Biochemist: Which surface of the target does this antibody Fv cover?

Structural biologist: Mostly a set of strands on a DUF3284 domain-containing protein from Bacillota, where leucines and valines lie among charged side chains. All the structures and binding effects we discuss are computed, not measured.

Biochemist: Here is the target sequence: MKVSVELNVSDKEFYDVMMKSLQEELNHVSKKKLELKEGLKYKKKSTQRKGVGSEITVHIKRLVPNELYVATFNTAIDHTTISYKIDALNESKIKVTYEEVYENVSSQNVPAWRQKMAEKQSSKKAKKMFKEIEKFILNERSK

And the starting antibody: VH: QVQLVQSGAEVKKPGASVKVSCKASGYTFTDYIDHWVRQAPGQGLEWMGYIYSKSGYTKYNEKFKGKATMTSDTSASTAYMELSSLRSDDTAVYYCARQPGFGEGDFYWGQGTTVTVSS VL: DIVMTQSPSTLSASVGDRVTITCKASQSVLSYLAWYQQKPGKAPKLLISDASTLQSGVPSRFSGSGSGTEFTLTISSLQPDDFATYFCQQYIVRPFTFGQGTKLEIK

Predicted complex (target, then binder):
């Protein structure tokens, strides 16, 4: 699933919010102070699952300031790759392209229409999330 | 259909400057990105930078900072690239390529402008 | 900068042959990879974007595959019009970089 949204924020503002959120998560799941960098792996627990598939290994694949964030999320039953590609249109306007590639290790086939419906819902959720980040940034500017 | 028409070939002496133009004919976009790409004789392609039409916002390949200056005249649907302090190794074909936003698909290329720098 | 390396640099083939050109990236470019065709004295023509998406008006004998660091352009049955130079390009991060090119020549 891939979706693009234009936001009225700078590439630095968007990237910094993402990095701050990641650092806060890392501080929460690790007693050792870990540096957020390419190649970092850490484990966390799912808030939605129990038992099999509840442990998530996060692997930070790419961190290119103001341009790109790529990570993988791996469990016992599935693998997800996410990416945020940030392109500046001007000093306070960006295009964010979000991509999510999901794989289930069971290799079961899902009907095409069901997969398309799930991707459509995931795309709508991602667009809503980007607009919420935009609102947060714009609100922080006024402080 | 969109066609990009570039200004004609230029022959310059070292130390001079040149300004290449790239104008859309037919359909006109108001919100687009123009990329500039050069190709030296017998060589591959080199991305020089881009300019966003509405704001004039630019990003340059570091290799060409100080050499190239990109500008845009959105009312004329025309992009410009000026090369300063020309040297013989600036001899190349210079292409503009227009993209509606960032993503896959629809690049529209100009025919190229040959700039020759010789003493 | 991400270095894009094509192989082979020159390829000789006959009409009807199946041809494969490869492109390797020094770092992962995910699917942000394009293939261009260029004939002498002409501007490049976009064939494939997003690693595998065939552009409108491009013959179906062209196909692209790969992700991450290794990509292929395949021409399933060469036609006379296909003899040209081919470039890959990454557009994941700036500067956007091209491969050095593969010249496809008639045998």

How do they meet?

Structural biologist: Numbering runs sequentially along each chain, with no antibody scheme. Antibody residues are marked heavy or light, and the rest are the target's. The heavy chain gathers around target Ala88 through Glu91 and reaches Lys95. The light chain covers target Val64, Leu68 and Val70, along with Lys2, Arg62, Glu67 and Lys85.

Biochemist: The starting design is our incumbent, the best so far. How does the first trial, heavy Y50M in CDR-H2, compare?

Structural biologist: It ranks about level and is not kept. Heavy Tyr50 hydrogen-bonds to the backbone of target Ala88, whereas methionine finds no lasting contact. Heavy Tyr52 now rests against Ala88, which may offset the missing bond.

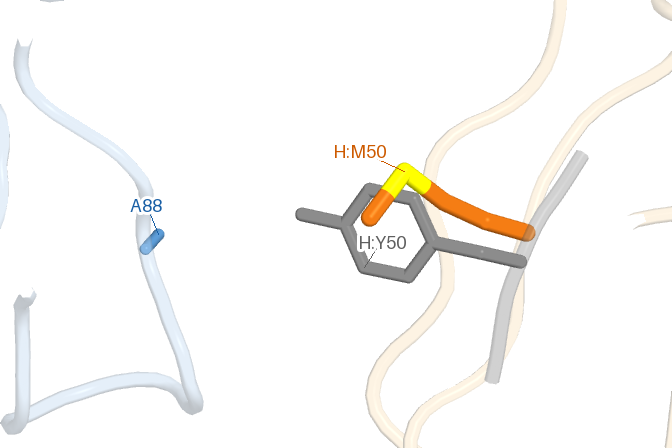
Heavy Y50M beside target Ala88, with the old side chain gray, the new one orange and the target blue. Here and below, any dashes link polar atoms that lie close in one sampled model; the text counts only contacts that most of the models share.

Biochemist: What about light I92Q, in CDR-L3?

Structural biologist: That is expected to hurt, so the incumbent stays. Glutamine keeps the isoleucine's contact with target Leu68 and adds a hydrogen bond to Arg62. Placing a polar amide against a leucine may cost more than the bond returns.

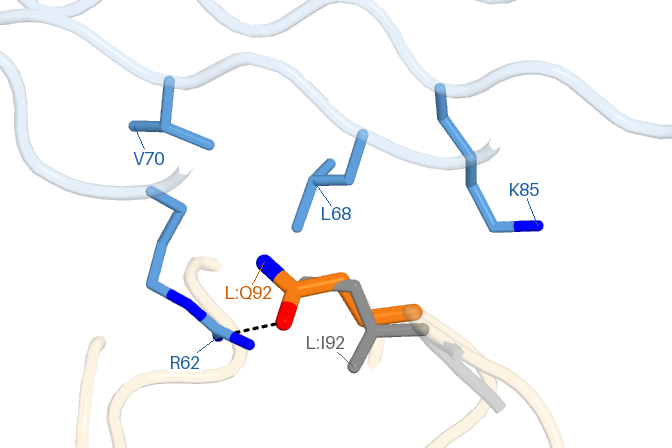
Light I92Q with target Arg62, Leu68, Val70 and Lys85.

Biochemist: And its neighbor, light V93T?

Structural biologist: Predicted binding is essentially unchanged, and valine stays. Both side chains lie against target Val64 and Leu68. Threonine has nearly the same branched shape, which probably lets it fill the same space despite its hydroxyl.

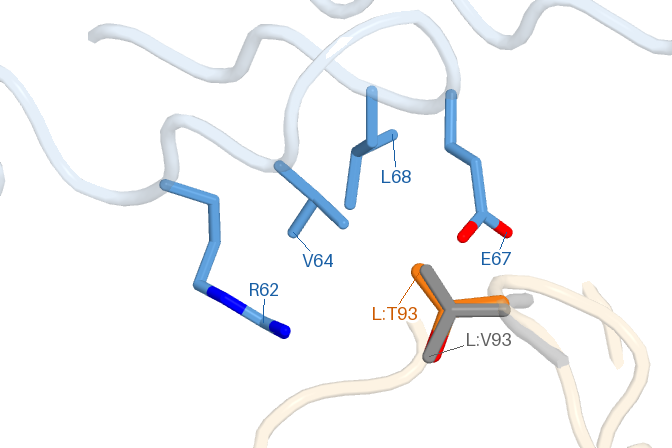
Light V93T with target Arg62, Val64, Glu67 and Leu68.

Biochemist: What happens with heavy I33L in CDR-H1 and heavy G103W in CDR-H3 together?

Structural biologist: The pair ranks alongside the incumbent, and neither mutation carries forward. Heavy residue 33 only grazes target Leu89 in either form. Heavy Gly103 brushes target Lys95, but the much larger tryptophan settles on nothing in the target. Light Leu30 also loses its contact with target Val70. The added bulk seems to supply no useful surface.

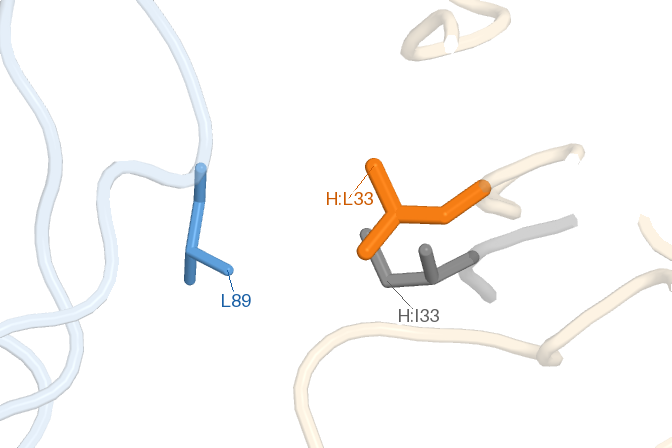
Heavy I33L beside target Leu89.

Biochemist: How does heavy Y50V fare with light Y91Q in CDR-L3?

Structural biologist: There is no clear predicted gain or loss, so both are set aside. Valine drops the bond to the target's Ala88 backbone, but heavy Tyr52 takes it over and packs there too. Light Gln91 keeps the bond to target Lys85, which uses the antibody's backbone and so need not depend on tyrosine. Heavy Ser55 gains contact with target Glu91, while heavy Tyr57 leaves Ala88 and Asn90, and light Ser28 loses its bond to Arg62. These shifts may roughly cancel.

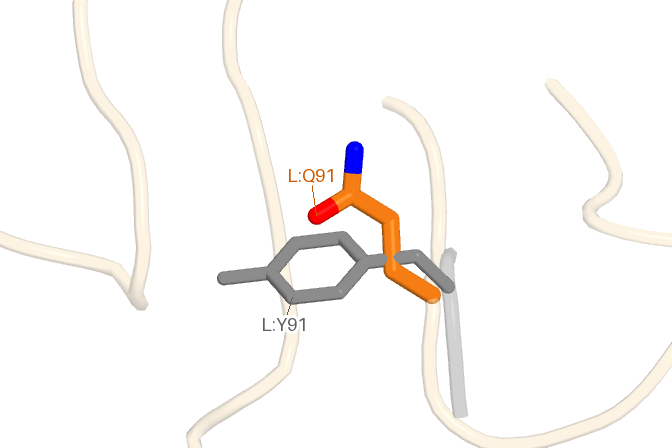
Light Y91Q, with no target residue near enough to be drawn.

Biochemist: What of heavy E104Y in CDR-H3, combined with light V93Y?

Structural biologist: That is a large predicted loss, and the incumbent stands. Beforehand, heavy Glu104 has no stable target contact, while light Val93 sits on target Val64 and Leu68. The mutant cannot be placed reliably on the target, so there are no new contacts to interpret. A tyrosine might crowd the valine's site, but either mutation could be responsible.

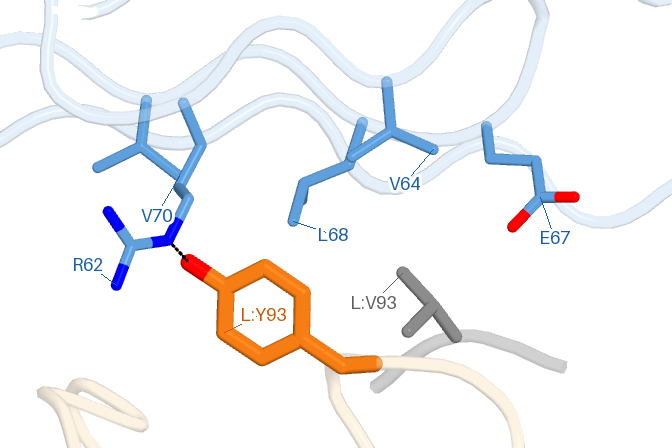
Light V93Y with target Arg62, Val64, Glu67, Leu68 and Val70.

Biochemist: What does light I92V do?

Structural biologist: It is predicted to bind more tightly and becomes the incumbent. Valine rests on target Leu68 just as isoleucine does, so the contacts alone don't explain the gain. Being one carbon smaller, it may fit more easily while keeping the contact nonpolar.

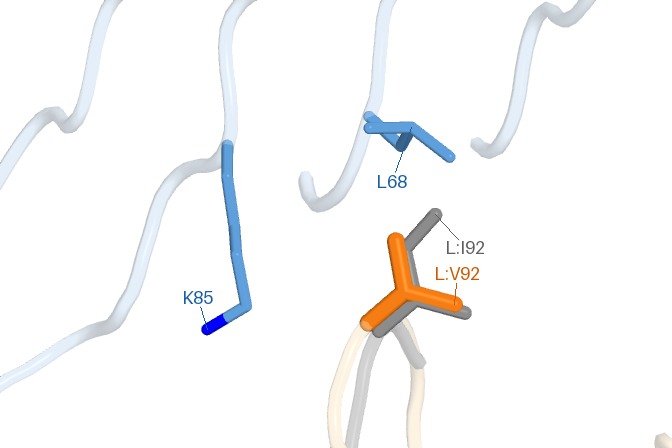
Light I92V with target Leu68 and Lys85.

Biochemist: With light Val92 in place, how does light Y32E in CDR-L1 rank?

Structural biologist: Far lower, so tyrosine stays. In the incumbent, light Tyr32 lies against target Lys85 and Thr97; with glutamate, no dependable arrangement of the complex emerges. An acid near a lysine might seem attractive, but glutamate lacks the ring's broad packing surface and is costly to remove from water. Either could contribute.

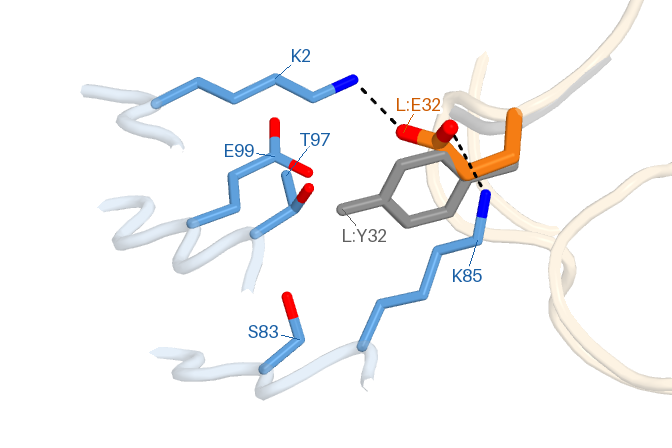
Light Y32E with target Lys2, Ser83, Lys85, Thr97 and Glu99.

Biochemist: And heavy Y52R in CDR-H2 with heavy G101E in CDR-H3?

Structural biologist: Together they are expected to help, and both join light Val92 in the incumbent. Arginine preserves the tyrosine's packing against target Leu89 and adds a hydrogen bond to the Ala88 backbone, a combination suited to its long hydrocarbon stem and polar tip. Heavy Glu101 just skims Leu89, where glycine has no consistent contact. Meanwhile, hydrogen bonds disappear between heavy Tyr50 and target Ala88, heavy Phe102 and target Lys95, and light Tyr91 and target Lys85. This trial cannot divide the credit between the mutations.

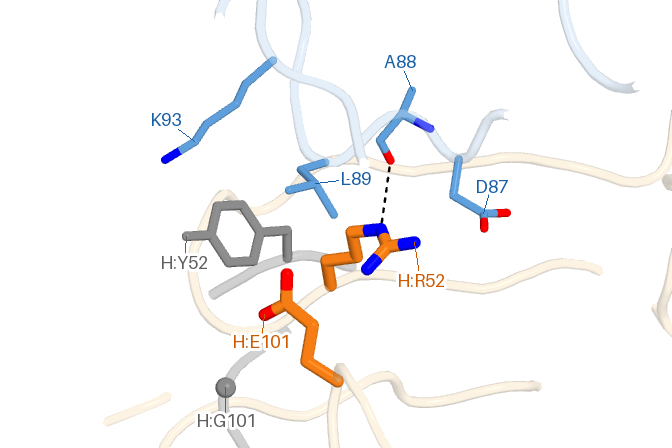
Heavy Y52R and heavy G101E with target Asp87, Ala88, Leu89 and Lys93.

Biochemist: How about heavy F102P, also in CDR-H3?

Structural biologist: The ranking hardly moves, and phenylalanine is retained. It leans on target Lys95, whereas proline packs against Leu89 and bonds to Lys95 through its backbone. Heavy Glu101 and heavy Glu104 gain salt bridges to that lysine, but heavy Arg52 loses its bond to target Ala88, and heavy Tyr57 its contact with Leu89. It looks like an even exchange.

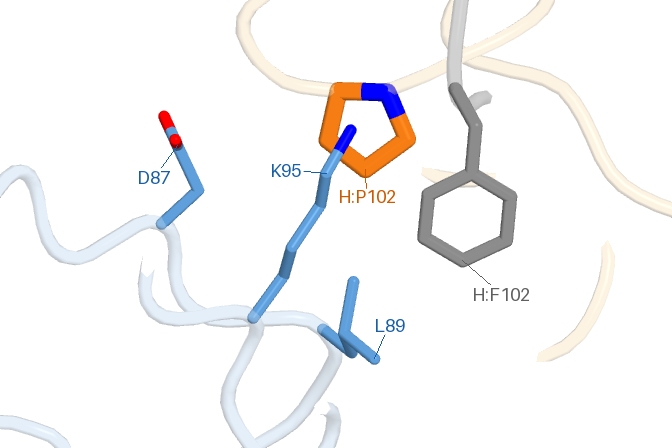
Heavy F102P with target Asp87, Leu89 and Lys95, the old binder overlaid on the new pose.

Biochemist: What if heavy R52Y restores the tyrosine while heavy Glu101 remains?

Structural biologist: That design is predicted to bind more weakly, so arginine stays. Tyrosine still meets target Leu89 but makes no bond to Ala88. Heavy Tyr50 regains its bond to target Ala88, and heavy Phe102 its backbone bond to Lys95, evidently without compensating. This isolates heavy Arg52 as a contributor, at least alongside heavy Glu101.

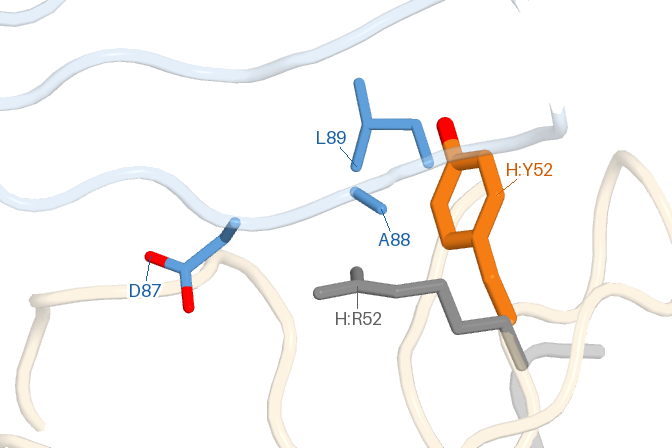
Heavy R52Y with target Asp87, Ala88 and Leu89.

Biochemist: How does light V93T do on this incumbent?

Structural biologist: Again it ranks about the same and is not adopted. Valine and threonine both touch target Val64, Glu67 and Leu68. The agreement across two backgrounds suggests that this site tolerates some polarity when the shape is preserved.

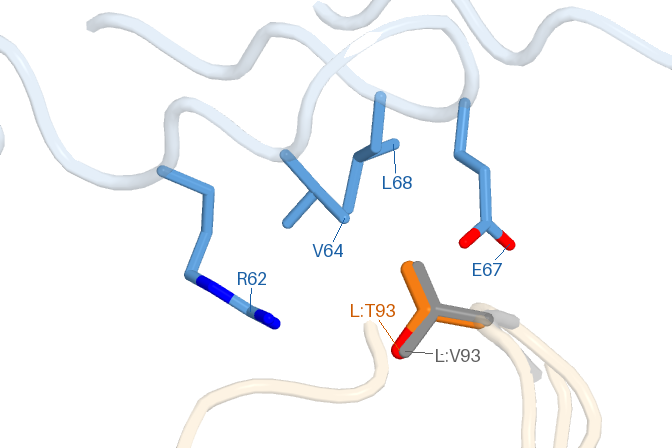
Light V93T among target Arg62, Val64, Glu67 and Leu68.

Biochemist: What comes of heavy S55L in CDR-H2 with light R94N in CDR-L3?

Structural biologist: A predicted loss, and neither is kept. Heavy Ser55 hydrogen-bonds to the backbone of target Leu89; leucine has no hydroxyl and rests on Asn90 instead. Light Arg94 holds target Glu67 through packing, a salt bridge and a backbone hydrogen bond, and the shorter, neutral asparagine keeps only the backbone bond. Both mutations remove a polar interaction, so either may matter.

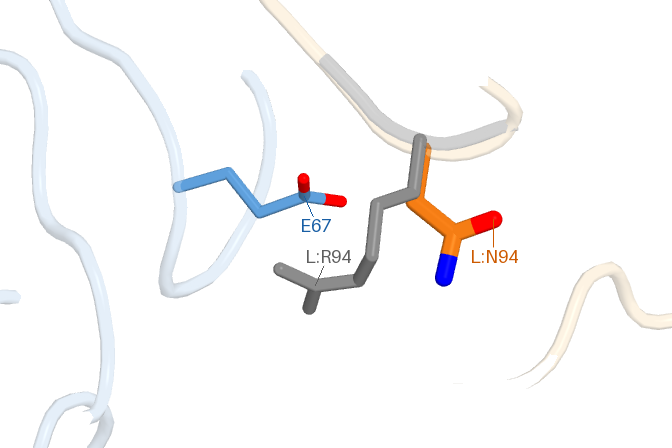
Light R94N beside target Glu67.

Biochemist: And heavy E101L alone?

Structural biologist: It ranks lower, leaving glutamate in place. Leucine packs against target Leu89, which glutamate scarcely reaches. Hydrogen bonds also appear from heavy Tyr50 to target Ala88, light Ser31 to target Lys2, and the light Tyr91 backbone to target Lys85. However, heavy Arg52 loses its bond to Ala88. Glutamate may help position that arginine, though heavy F102P loses the same bond without penalty, so the explanation is incomplete.

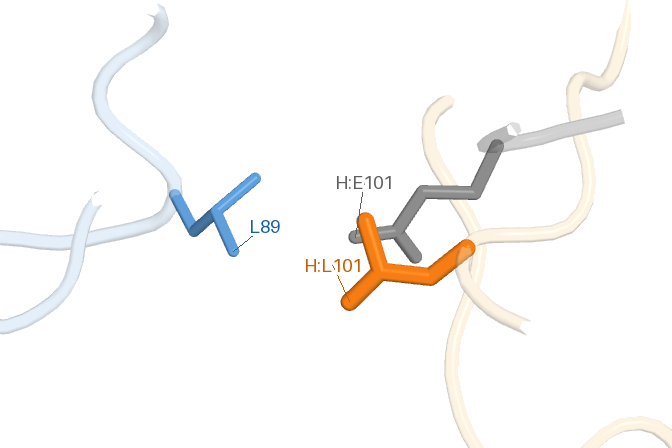
Heavy E101L beside target Leu89.

Biochemist: What is the prediction for light V92F?

Structural biologist: It is expected to hurt greatly, and valine stays. Valine contacts target Leu68 and Lys85. Phenylalanine keeps those, spreads onto Val70 and Ser83, and adds a backbone bond to Lys85. Light Tyr32 gains a bond to target Glu99, while light Ser28 loses its backbone bond to Arg62. The longer contact list doesn't account for the result; perhaps the ring forces the neighboring loops into a poorer fit.

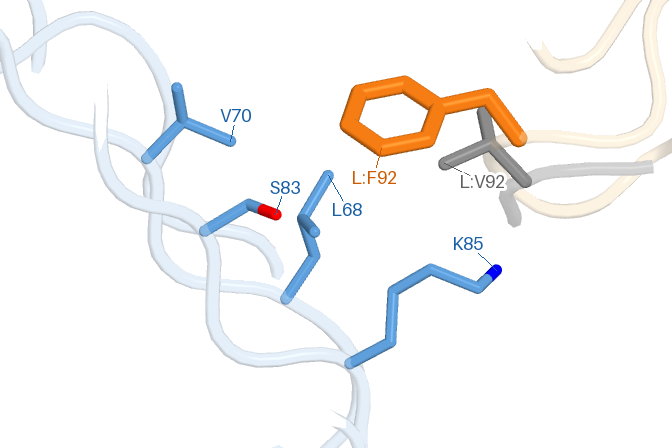
Light V92F with target Leu68, Val70, Ser83 and Lys85.

Biochemist: Which design is best overall?

Structural biologist: The one carrying light I92V, heavy Y52R and heavy G101E. It ranks far higher than the start, and its interface is predicted with confidence.

Its sequence is: VH: QVQLVQSGAEVKKPGASVKVSCKASGYTFTDYIDHWVRQAPGQGLEWMGYIRSKSGYTKYNEKFKGKATMTSDTSASTAYMELSSLRSDDTAVYYCARQPEFGEGDFYWGQGTTVTVSS VL: DIVMTQSPSTLSASVGDRVTITCKASQSVLSYLAWYQQKPGKAPKLLISDASTLQSGVPSRFSGSGSGTEFTLTISSLQPDDFATYFCQQYVVRPFTFGQGTKLEIK

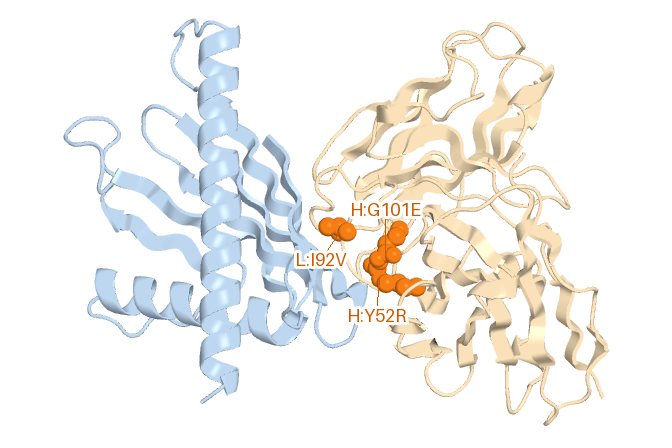
The whole final complex, with the target pale blue, the binder pale orange and the side chains that differ from the start as orange spheres.

Biochemist: So what does this target want from a binder?

Structural biologist: On the light chain, the predictions favor compact side chains over target Val64 and Leu68. Light position 92 does best with valine, ahead of isoleucine, and light 93 accepts valine or threonine. They also favor tyrosine over glutamate at light 32, against target Lys85. Light Gln27 and light Ser28 bond to target Arg62, and light Leu30 covers Val70, though no trial varies them.

On the heavy chain, they favor Arg52, which both packs against target Leu89 and bonds to the Ala88 backbone, with glutamate preferred to leucine at heavy 101. Heavy Tyr57, never mutated, spans target Ala88 through Glu91, while heavy positions 50 and 102 tolerate the replacements tried. Heavy Ser55's hydroxyl at the target's Leu89 backbone and light Arg94's positive charge at Glu67 look worth keeping, although they are tested only together.

The predictions argue against glutamine or a bulky ring at light 92, an acid at light 32, and the pairing of tyrosines at light 93 and heavy 104. On this surface they favor a suitable size and polarity at each position over simply adding contacts.